Side-chain swaps in an antibody Fv against a LytTR family DNA-binding protein

The target was a LytTR family transcriptional regulator DNA-binding domain-containing protein from Eubacteriales: MKEMGDANKITGYGEHRELYRISTDEILYFEAVGEKVFAYTEQEIYEIKNRLYQIEEKVNSYDFTRASKSMLVNTDRISSIASISGSRGKIMMDNGEAVIASRMYYKPLLSSMKWKKIS

The starting Fv was: VH: QVQLVQSGPEVKKPGASVKVSCKASGYTFTYYVNSWVRQAPGQGLEWLGWIFSGFRNTNYAQKFQGRVTMTTDTSTSTASMELRSLRSDDTAVYYCARKTRNSGGGLFTYNLMILDPWGQGTLVTVSS VL: DIQMTQSPVSLSASVGDRVTITCRASQSIDDNVNWYQQKPGRAPKLLIYYVDLLHTGGPSRFSGRGSETEFSLTISSLQPEDFATYYCQQGEDYRLTFGQGTKLEIK

This is the structural model for those sequences.
């Protein structure tokens, strides 16, 4: 039997306008691409009908944080972070993808890197 | 291997339209942004716009707003760019290029407009 | 749109020389600069991205630097295959502009 108590859901759309309810646990990051915002999971990409700042307000902010002005990353899905030149950071997601944190967002993102111990 | 293969050369008269196509292979077409860039003879590179292949949202350079339309056909993994009301100064090589993401051999940021790879180019000649 | 001003427009140099090409943005673009190499009759190729990160397989003699509005590409010791045209490109807010190009020729 699967427990559902802590998952947040967000509504997203497939490329053929199919409606989905997506667990925030499955989302690696949100990215603004032009005037539209997309959520990325390991398997699929969904359009989110909100502006990035509205999404930031809706999701648990200590689980998602800005990596740049166009990206929110799920800090629970980060496997490692390394500093790169210019006060920027290379963020490795647990699916093997990388995100670059820009100079303005890197230090705040580091301070949000908290891993829960098993309770 | 990732490849972008473009349609052949075109010769057009002023006032006509041209459609250049770009067939993608070696990656999941709908997950990537496709960009169009042109180069007039002896000149530099000029961006026309991009399309997010699966969701089809676009962003056009101000200079081409109203004259350019970008589309995709996901069943054939093909991006197309149509330029209308052609003038002689539209004579150029037109390139498609993919915004890189998590390319098959490396890890890249998704928040940068980095173009890799590029198609071979399509010469469009506009002459009376 | 953001303009990218590249200098010099052309440059003559000898094999073994150190050369630097500069690119200035009309407003701050953070670190959103990429560099491309183009040989005659060929499509441009990605060389450096995000100011100073060398594309996989690129020669270590190429380096980049800069931030905000001022950027440069340096070739530490020119080789015969480096004679080409070089372009900087910005992508701030998912809109792209290129510098005018720098044609690097054999002296």
């Amino acid at each position: 039997m699967k427990e559902m108590g802590d998952a947040n859901k967000i509504t997203g759309y497939g490329e053929h306008r199919e409606l989905y309810r997506i667990s925030t646990d499955e989302i690696l990051y949100f990215e603004a691409v032009g005037e539209k915002v997309f959520a990325y999971t390991e398997q699929e990409i969904y359009e989110i009908k909100n502006r990035l700042y509205q999404i930031e307000e809706k999701v648990n902010s200590y689980d998602f944080t800005r990596a740049s002005k166009s990206m929110l990353v799920n800090t629970d899905r980060i496997s490692s972070i390394a500093s790169i030149s210019g006060s920027r950071g290379k963020i490795m997601m647990d699916n093997g993808e990388a995100v670059i944190a820009s100079r303005m967002y890197y230090k705040p993102l580091l301070s949000s890197m908290k891993w829960k111990k098993i309770s | 291997q990732v490849q972008l293969v473009q349609s052949g050369p075109e010769v057009k008269k002023p006032g006509a339209s041209v459609k250049v196509s770009c067939k993608a292979s070696g990656y999941t077409f709908t997950y990537y942004v496709n960009s169009w860039v042109r180069q007039a003879p002896g000149q530099g590179l000029e961006w026309l716009g991009w399309i997010f292949s699966g969701f089809r949202n676009t962003n056009y350079a101000q200079k081409f707003q109203g004259r350019v339309t970008m589309t995709t056909d996901t069943s054939t993994s093909t991006a197309s760019m149509e330029l209308r009301s052609l003038r002689s100064d539209d004579t150029a090589v037109y390139y498609c290029a993919r915004k890189t993401r998590n390319s098959g051999g490396g890890l890249f940021t998704y928040n940068l407009m980095i173009l890799d790879p590029w198609g071979q180019g399509t010469l469009v000649t506009v002459s009376s | 749109d953001i303009q990218m001003t590249q200098s010099p427009v052309s440059l003559s140099a000898s094999v073994g020389d150190r050369v630097t090409i500069t690119c200035r943005a009309s407003q701050s673009i953070d670190d959103n600069v990429n560099w491309y190499q183009q040989k005659p009759g060929r499509a441009p190729k990605l060389l450096i991205y995000y100011v100073d990160l060398l594309h996989t397989g690129g020669p270590s003699r190429f380096s980049g630097r800069g931030s905000e509005t001022e950027f440069s590409l340096t070739i530490s010791s020119l080789q015969p295959e480096d004679f080409a045209t070089y372009y900087c490109q910005q992508g701030e807010d998912y809109r792209l502009t290129f510098g005018q190009g720098t044609k690097l020729e054999i002296k």

Binder residues carry HC or LC for heavy or light chain, unprefixed residues are the target's, and numbering is sequential along each chain. All structures and binding outcomes here were computed, not measured.

The site was mostly strands and loops. CDR-H2 lay over F38 and I45, CDR-H3 reached M71 and the stretch from E97 to I100, and acidic LC residues faced K69, R88 and R103.

The first mutant combined HC Y31F, HC F52W, HC T109R and HC Y110T. HC Y31 had hydrogen-bonded to the Q43 backbone, HC F52 had touched F38, HC T109 had grazed A98, and HC Y110 had rested on M71. The set was predicted to diminish binding sharply. The tryptophan reached more surface, but the Q43 bond and the ring against M71 were gone, losses that may have outweighed it.

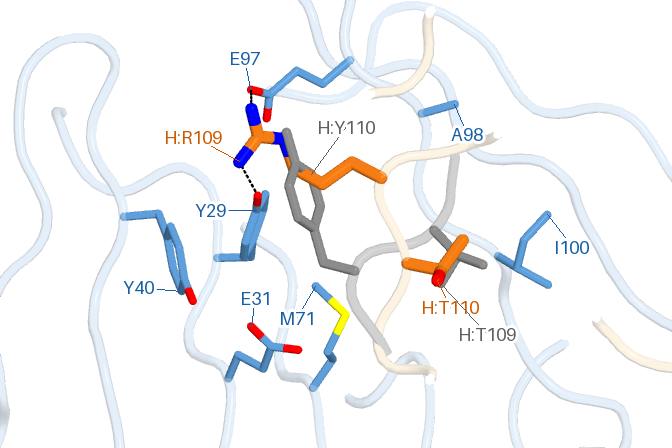
HC Y110T and HC T109R near E31, M71, A98 and I100, with old side chains gray, new ones orange and target residues blue. Dashes in these pictures mark polar contacts in a single prediction; some don't hold up in repeat predictions, and the text doesn't count them.

Next, HC L107T and HC Y110R replaced residues lying against A98 and M71. Predicted binding hardly moved. The arginine kept M71, paired with E31 and hydrogen-bonded to Y40, perhaps offsetting the threonine's loss of contact.

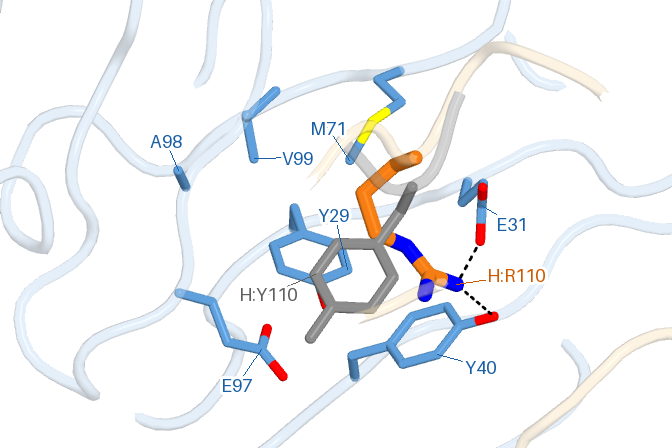
HC Y110R among Y29, E31, Y40 and M71.

HC G54H and HC Y110I, at residues near E15 and on M71, came with LC D30T and LC D31Y, whose aspartates had between them paired with R103 and R88. This was predicted to diminish binding greatly. The new residues found some packing, but the Fv shifted and HC R101 lost E97. Removing both acids opposite a basic patch may have contributed.

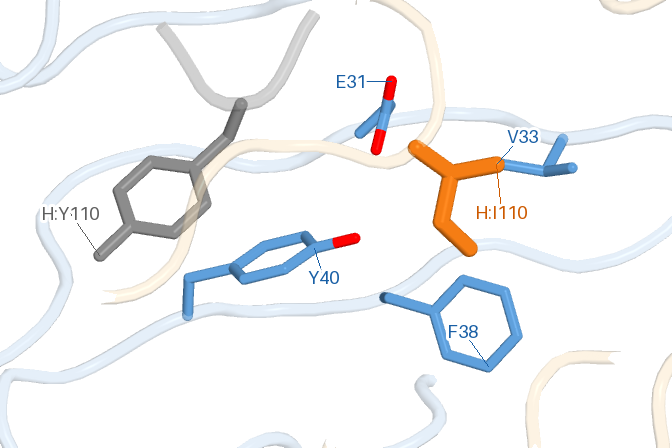
HC Y110I near E31, V33 and F38, with the old binder laid onto the new pose.

LC D31H and LC Y94V exchanged a partner of R88 and R103 and a tyrosine hydrogen-bonded to E31. The pair was predicted to diminish binding. Histidine touched both arginines without salt bridges, and valine only brushed G34, so either lost polar interaction could have mattered.

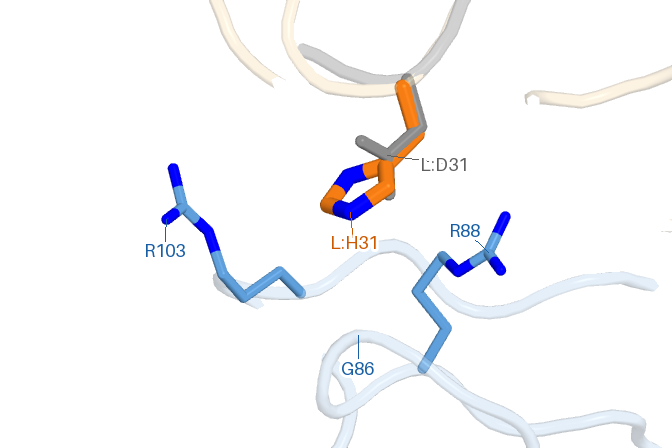
LC D31H beside G86, R88 and R103.

Another mutant carried HC N57Y, HC K99R, HC L107N and HC T109V. The asparagine had touched K36 and the V33 backbone, the lysine had grazed E31, and the leucine and, faintly, the threonine had met A98. These swaps were predicted to boost binding, and all were carried forward as the best design so far. HC Y57 lay against K36, F38 and E47, HC R99 formed a salt bridge with E31, and HC V109 met I100, while HC N107 left A98. Arginine's reach and the added nonpolar packing probably helped, though no swap was isolated.

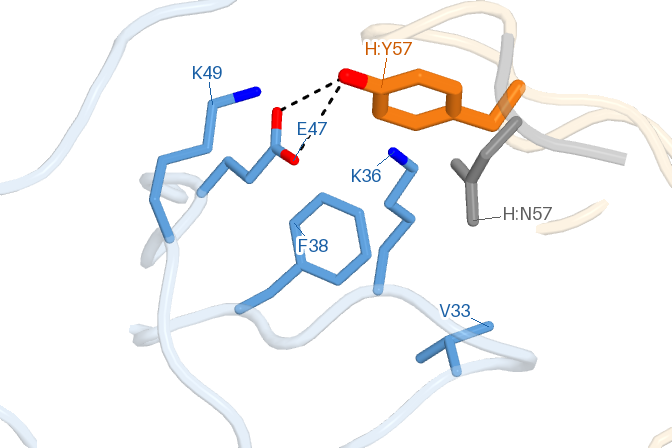
HC N57Y near V33, K36, F38 and E47.

On that background, HC Y31H and HC G54D altered the tyrosine at Q43 and I45 and the glycine near E15. The prediction was essentially unchanged. Both new residues touched I45, and a fresh salt bridge from HC R56 to E15 may have made up for the lost Q43 bond.

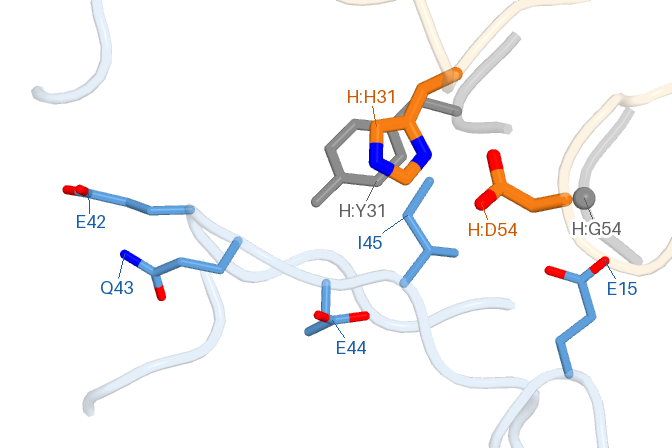
HC Y31H and HC G54D near E15, Q43 and I45.

HC G54L and HC F55N changed the same glycine and a ring nestled among G14, E15, F38, I45, Y46 and E47. Binding was predicted to stay about level. The leucine took over E15, F38 and I45, while the asparagine touched F38 and hydrogen-bonded to E47. One position apparently supplied packing that its neighbor had given up.

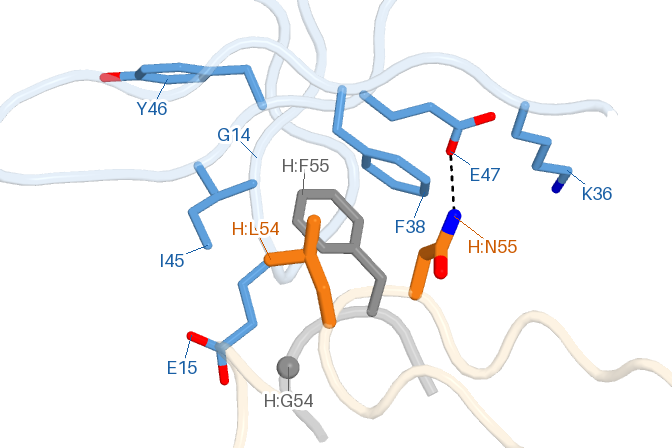
HC F55N and HC G54L with E15, F38, I45 and E47.

HC F55E came with HC R99N, HC R101H and HC V109Q. Besides the ring on F38 and I45, these replaced the salt-bridge partners of E31 and E97 and the valine on I100. The combination was predicted to diminish binding severely. HC E55 and HC N99 made no lasting contact, and both bridges disappeared. Glutamate probably suited a nonpolar patch flanked by E15 and E47 poorly, though its share of the loss was unclear.

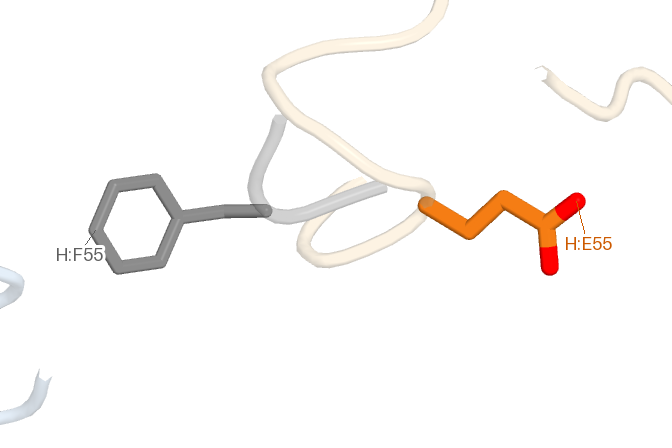
HC F55E, with the old binder laid onto the new pose.

HC N102K changed a residue with no regular target contact, and LC D31Q the aspartate paired with R88 and R103. No appreciable change in binding was predicted. The lysine stayed free, while glutamine lay against both arginines and hydrogen-bonded to the G86 backbone. That one charge seemed dispensable given a suitable polar substitute.

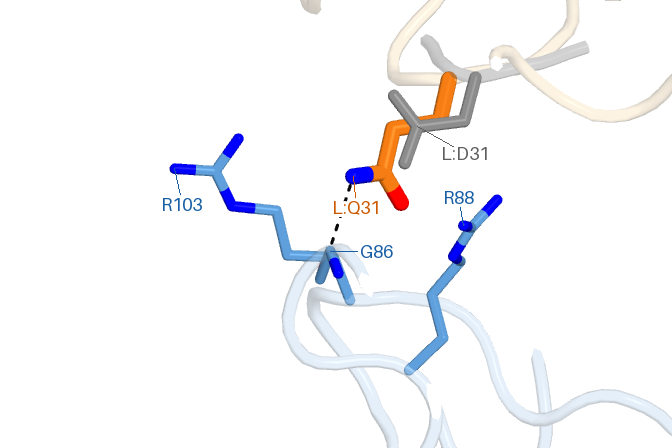
LC D31Q beside G86, R88 and R103.

Then came HC V33T, HC Y57R, HC R99G and LC Y94R. The valine had brushed the target's V33, HC Y57 had covered K36, F38 and E47, and the other two had engaged E31. Predicted binding diminished steeply. LC R94 supplied a bridge to E31 as HC G99 lost one, but the tyrosine bonds to S70, A32 and E47 vanished. Charge pairing alone apparently could not replace that network.

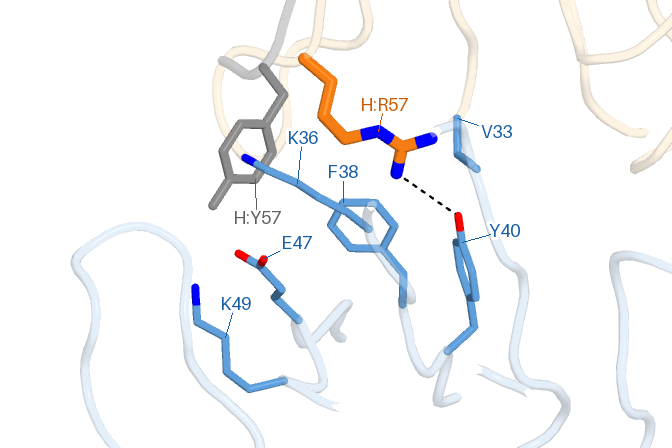
HC Y57R near K36, F38, Y40 and E47.

HC Y110V and LC L53F replaced a ring then touching Y29, M71 and E97 and a leucine on I84. Together they were predicted to boost binding, and both joined the best design so far. HC V110 kept Y29 and E97 and made a main-chain hydrogen bond with A98, HC N111 settled against V99 and I100, and LC F53 stayed on I84. The smaller valine may have let the loop approach the strand, though the phenylalanine could also have contributed.

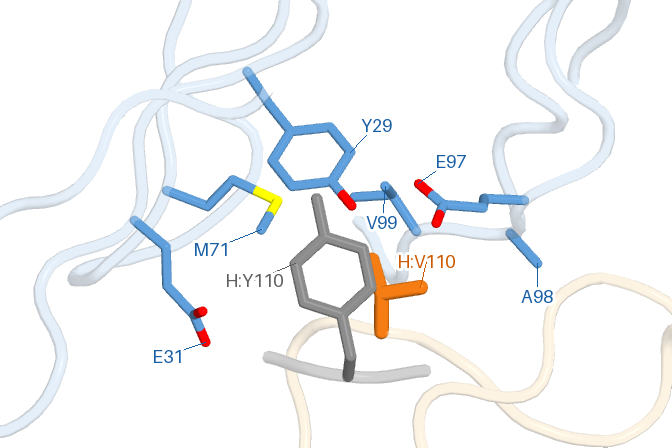
HC Y110V among Y29, M71, E97 and A98.

From there, HC F55T and LC D31S exchanged the ring on F38 and I45 and the acid at R88 and R103. They were predicted to diminish binding substantially. Threonine retained only F38 and serine scarcely reached R88, so both seemed too small to replace the old contacts unaided.

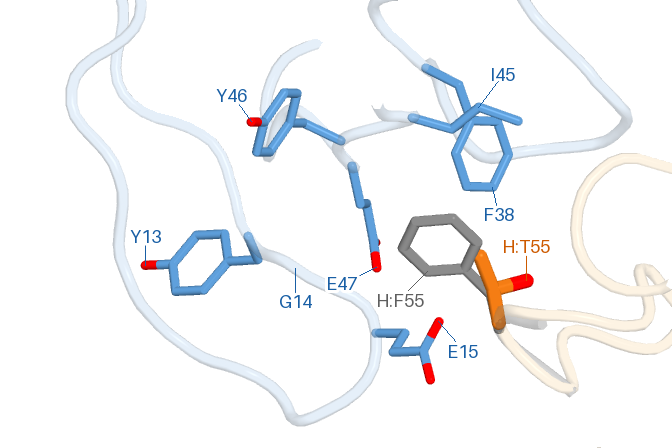
HC F55T with E15, F38, I45 and E47.

HC F55I changed that ring alongside HC N111V, where asparagine had touched M71 and V99 and hydrogen-bonded to the I100 backbone. A large loss of binding was predicted. Isoleucine held only E15 and F38, and valine, lacking an amide, lost the hydrogen bond. Hydrophobicity was probably no substitute for shape and polar fit.

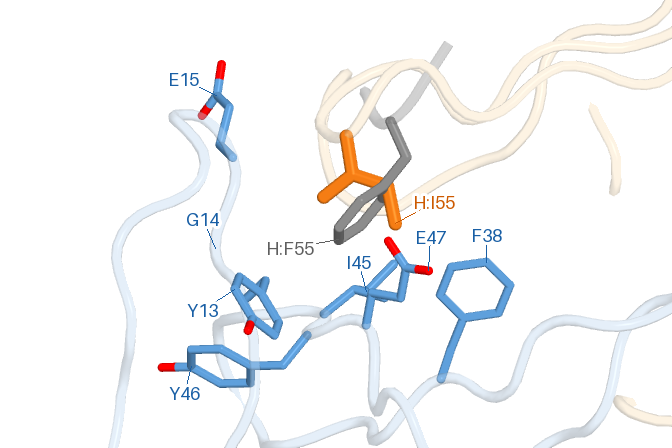
HC F55I with G14, E15, F38 and I45.

LC D31N and LC D52L replaced acids that had both paired with R88 and had also engaged R103 and S85, respectively. Predicted binding held steady. Asparagine stayed against R88 and leucine made little contact, but LC D30 and LC E68 now bridged to R88, suggesting that nearby acids could cover for one another.

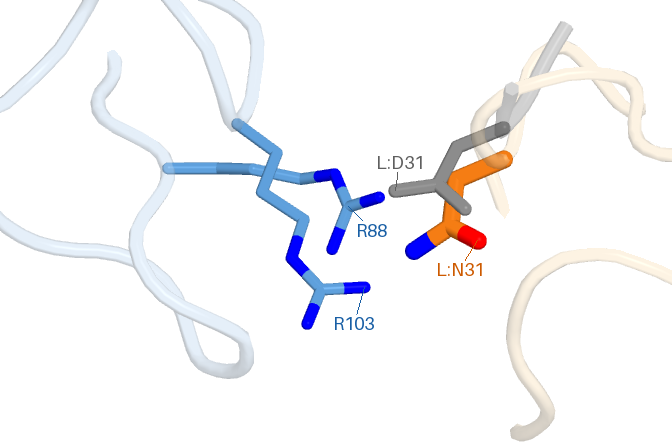
LC D31N beside R88 and R103.

HC N107D and LC Y50E altered a residue grazing K90 and a tyrosine lying on R88 and I100. The mutant was predicted to bind much as before. Salt bridges formed to K90 and R88, so the contacts did not readily explain the lack of gain. The cost of stripping water from the charges may have canceled their benefit.

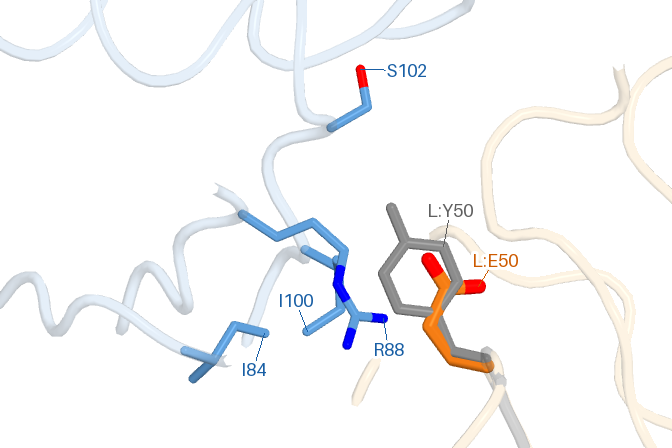
LC Y50E near I84, R88 and I100.

The best design overall carried HC N57Y, HC K99R, HC L107N, HC T109V, HC Y110V and LC L53F, which together were predicted to boost binding greatly over the start, with a confidently modeled interface. Its sequence was: VH: QVQLVQSGPEVKKPGASVKVSCKASGYTFTYYVNSWVRQAPGQGLEWLGWIFSGFRYTNYAQKFQGRVTMTTDTSTSTASMELRSLRSDDTAVYYCARRTRNSGGGNFVVNLMILDPWGQGTLVTVSS VL: DIQMTQSPVSLSASVGDRVTITCRASQSIDDNVNWYQQKPGRAPKLLIYYVDFLHTGGPSRFSGRGSETEFSLTISSLQPEDFATYYCQQGEDYRLTFGQGTKLEIK

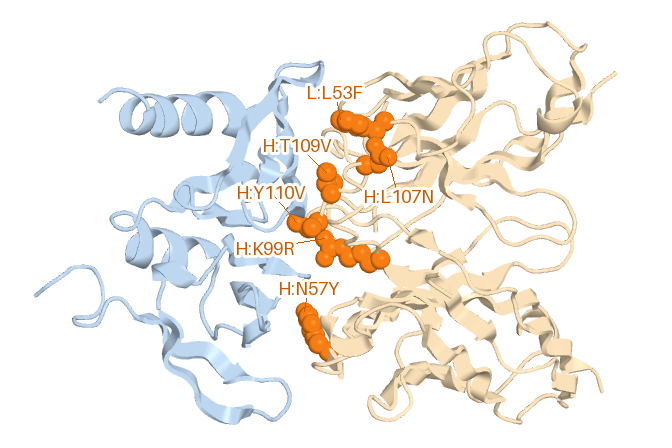
The final complex, with the target pale blue, the binder pale orange and side chains that differ from the start as orange spheres.

The predictions favored broad nonpolar cover over F38 and I45, supplied by HC F55 with HC F52 and HC Y57 alongside. Replacing HC F55 was tolerated only in the mutant where leucine at HC 54 filled in. They also favored HC R99 and LC Y94 around E31, compact valines at HC 109 and HC 110 along the E97 to I100 strand, an amide at HC 111 for the I100 backbone, and a hydrophobic residue at LC 53 against I84, although these preferences came from combined swaps.

Opposite R88 and R103, the predictions favored an acidic LC surface, with room for glutamine or asparagine at LC 31, while extra salt bridges to R88 and K90 brought no evident gain. The combinations to avoid were those that uncovered the F38 and I45 patch, gave up the hydrogen bonds of LC Y94 or HC N111, or removed LC acids with no polar contact to take their place.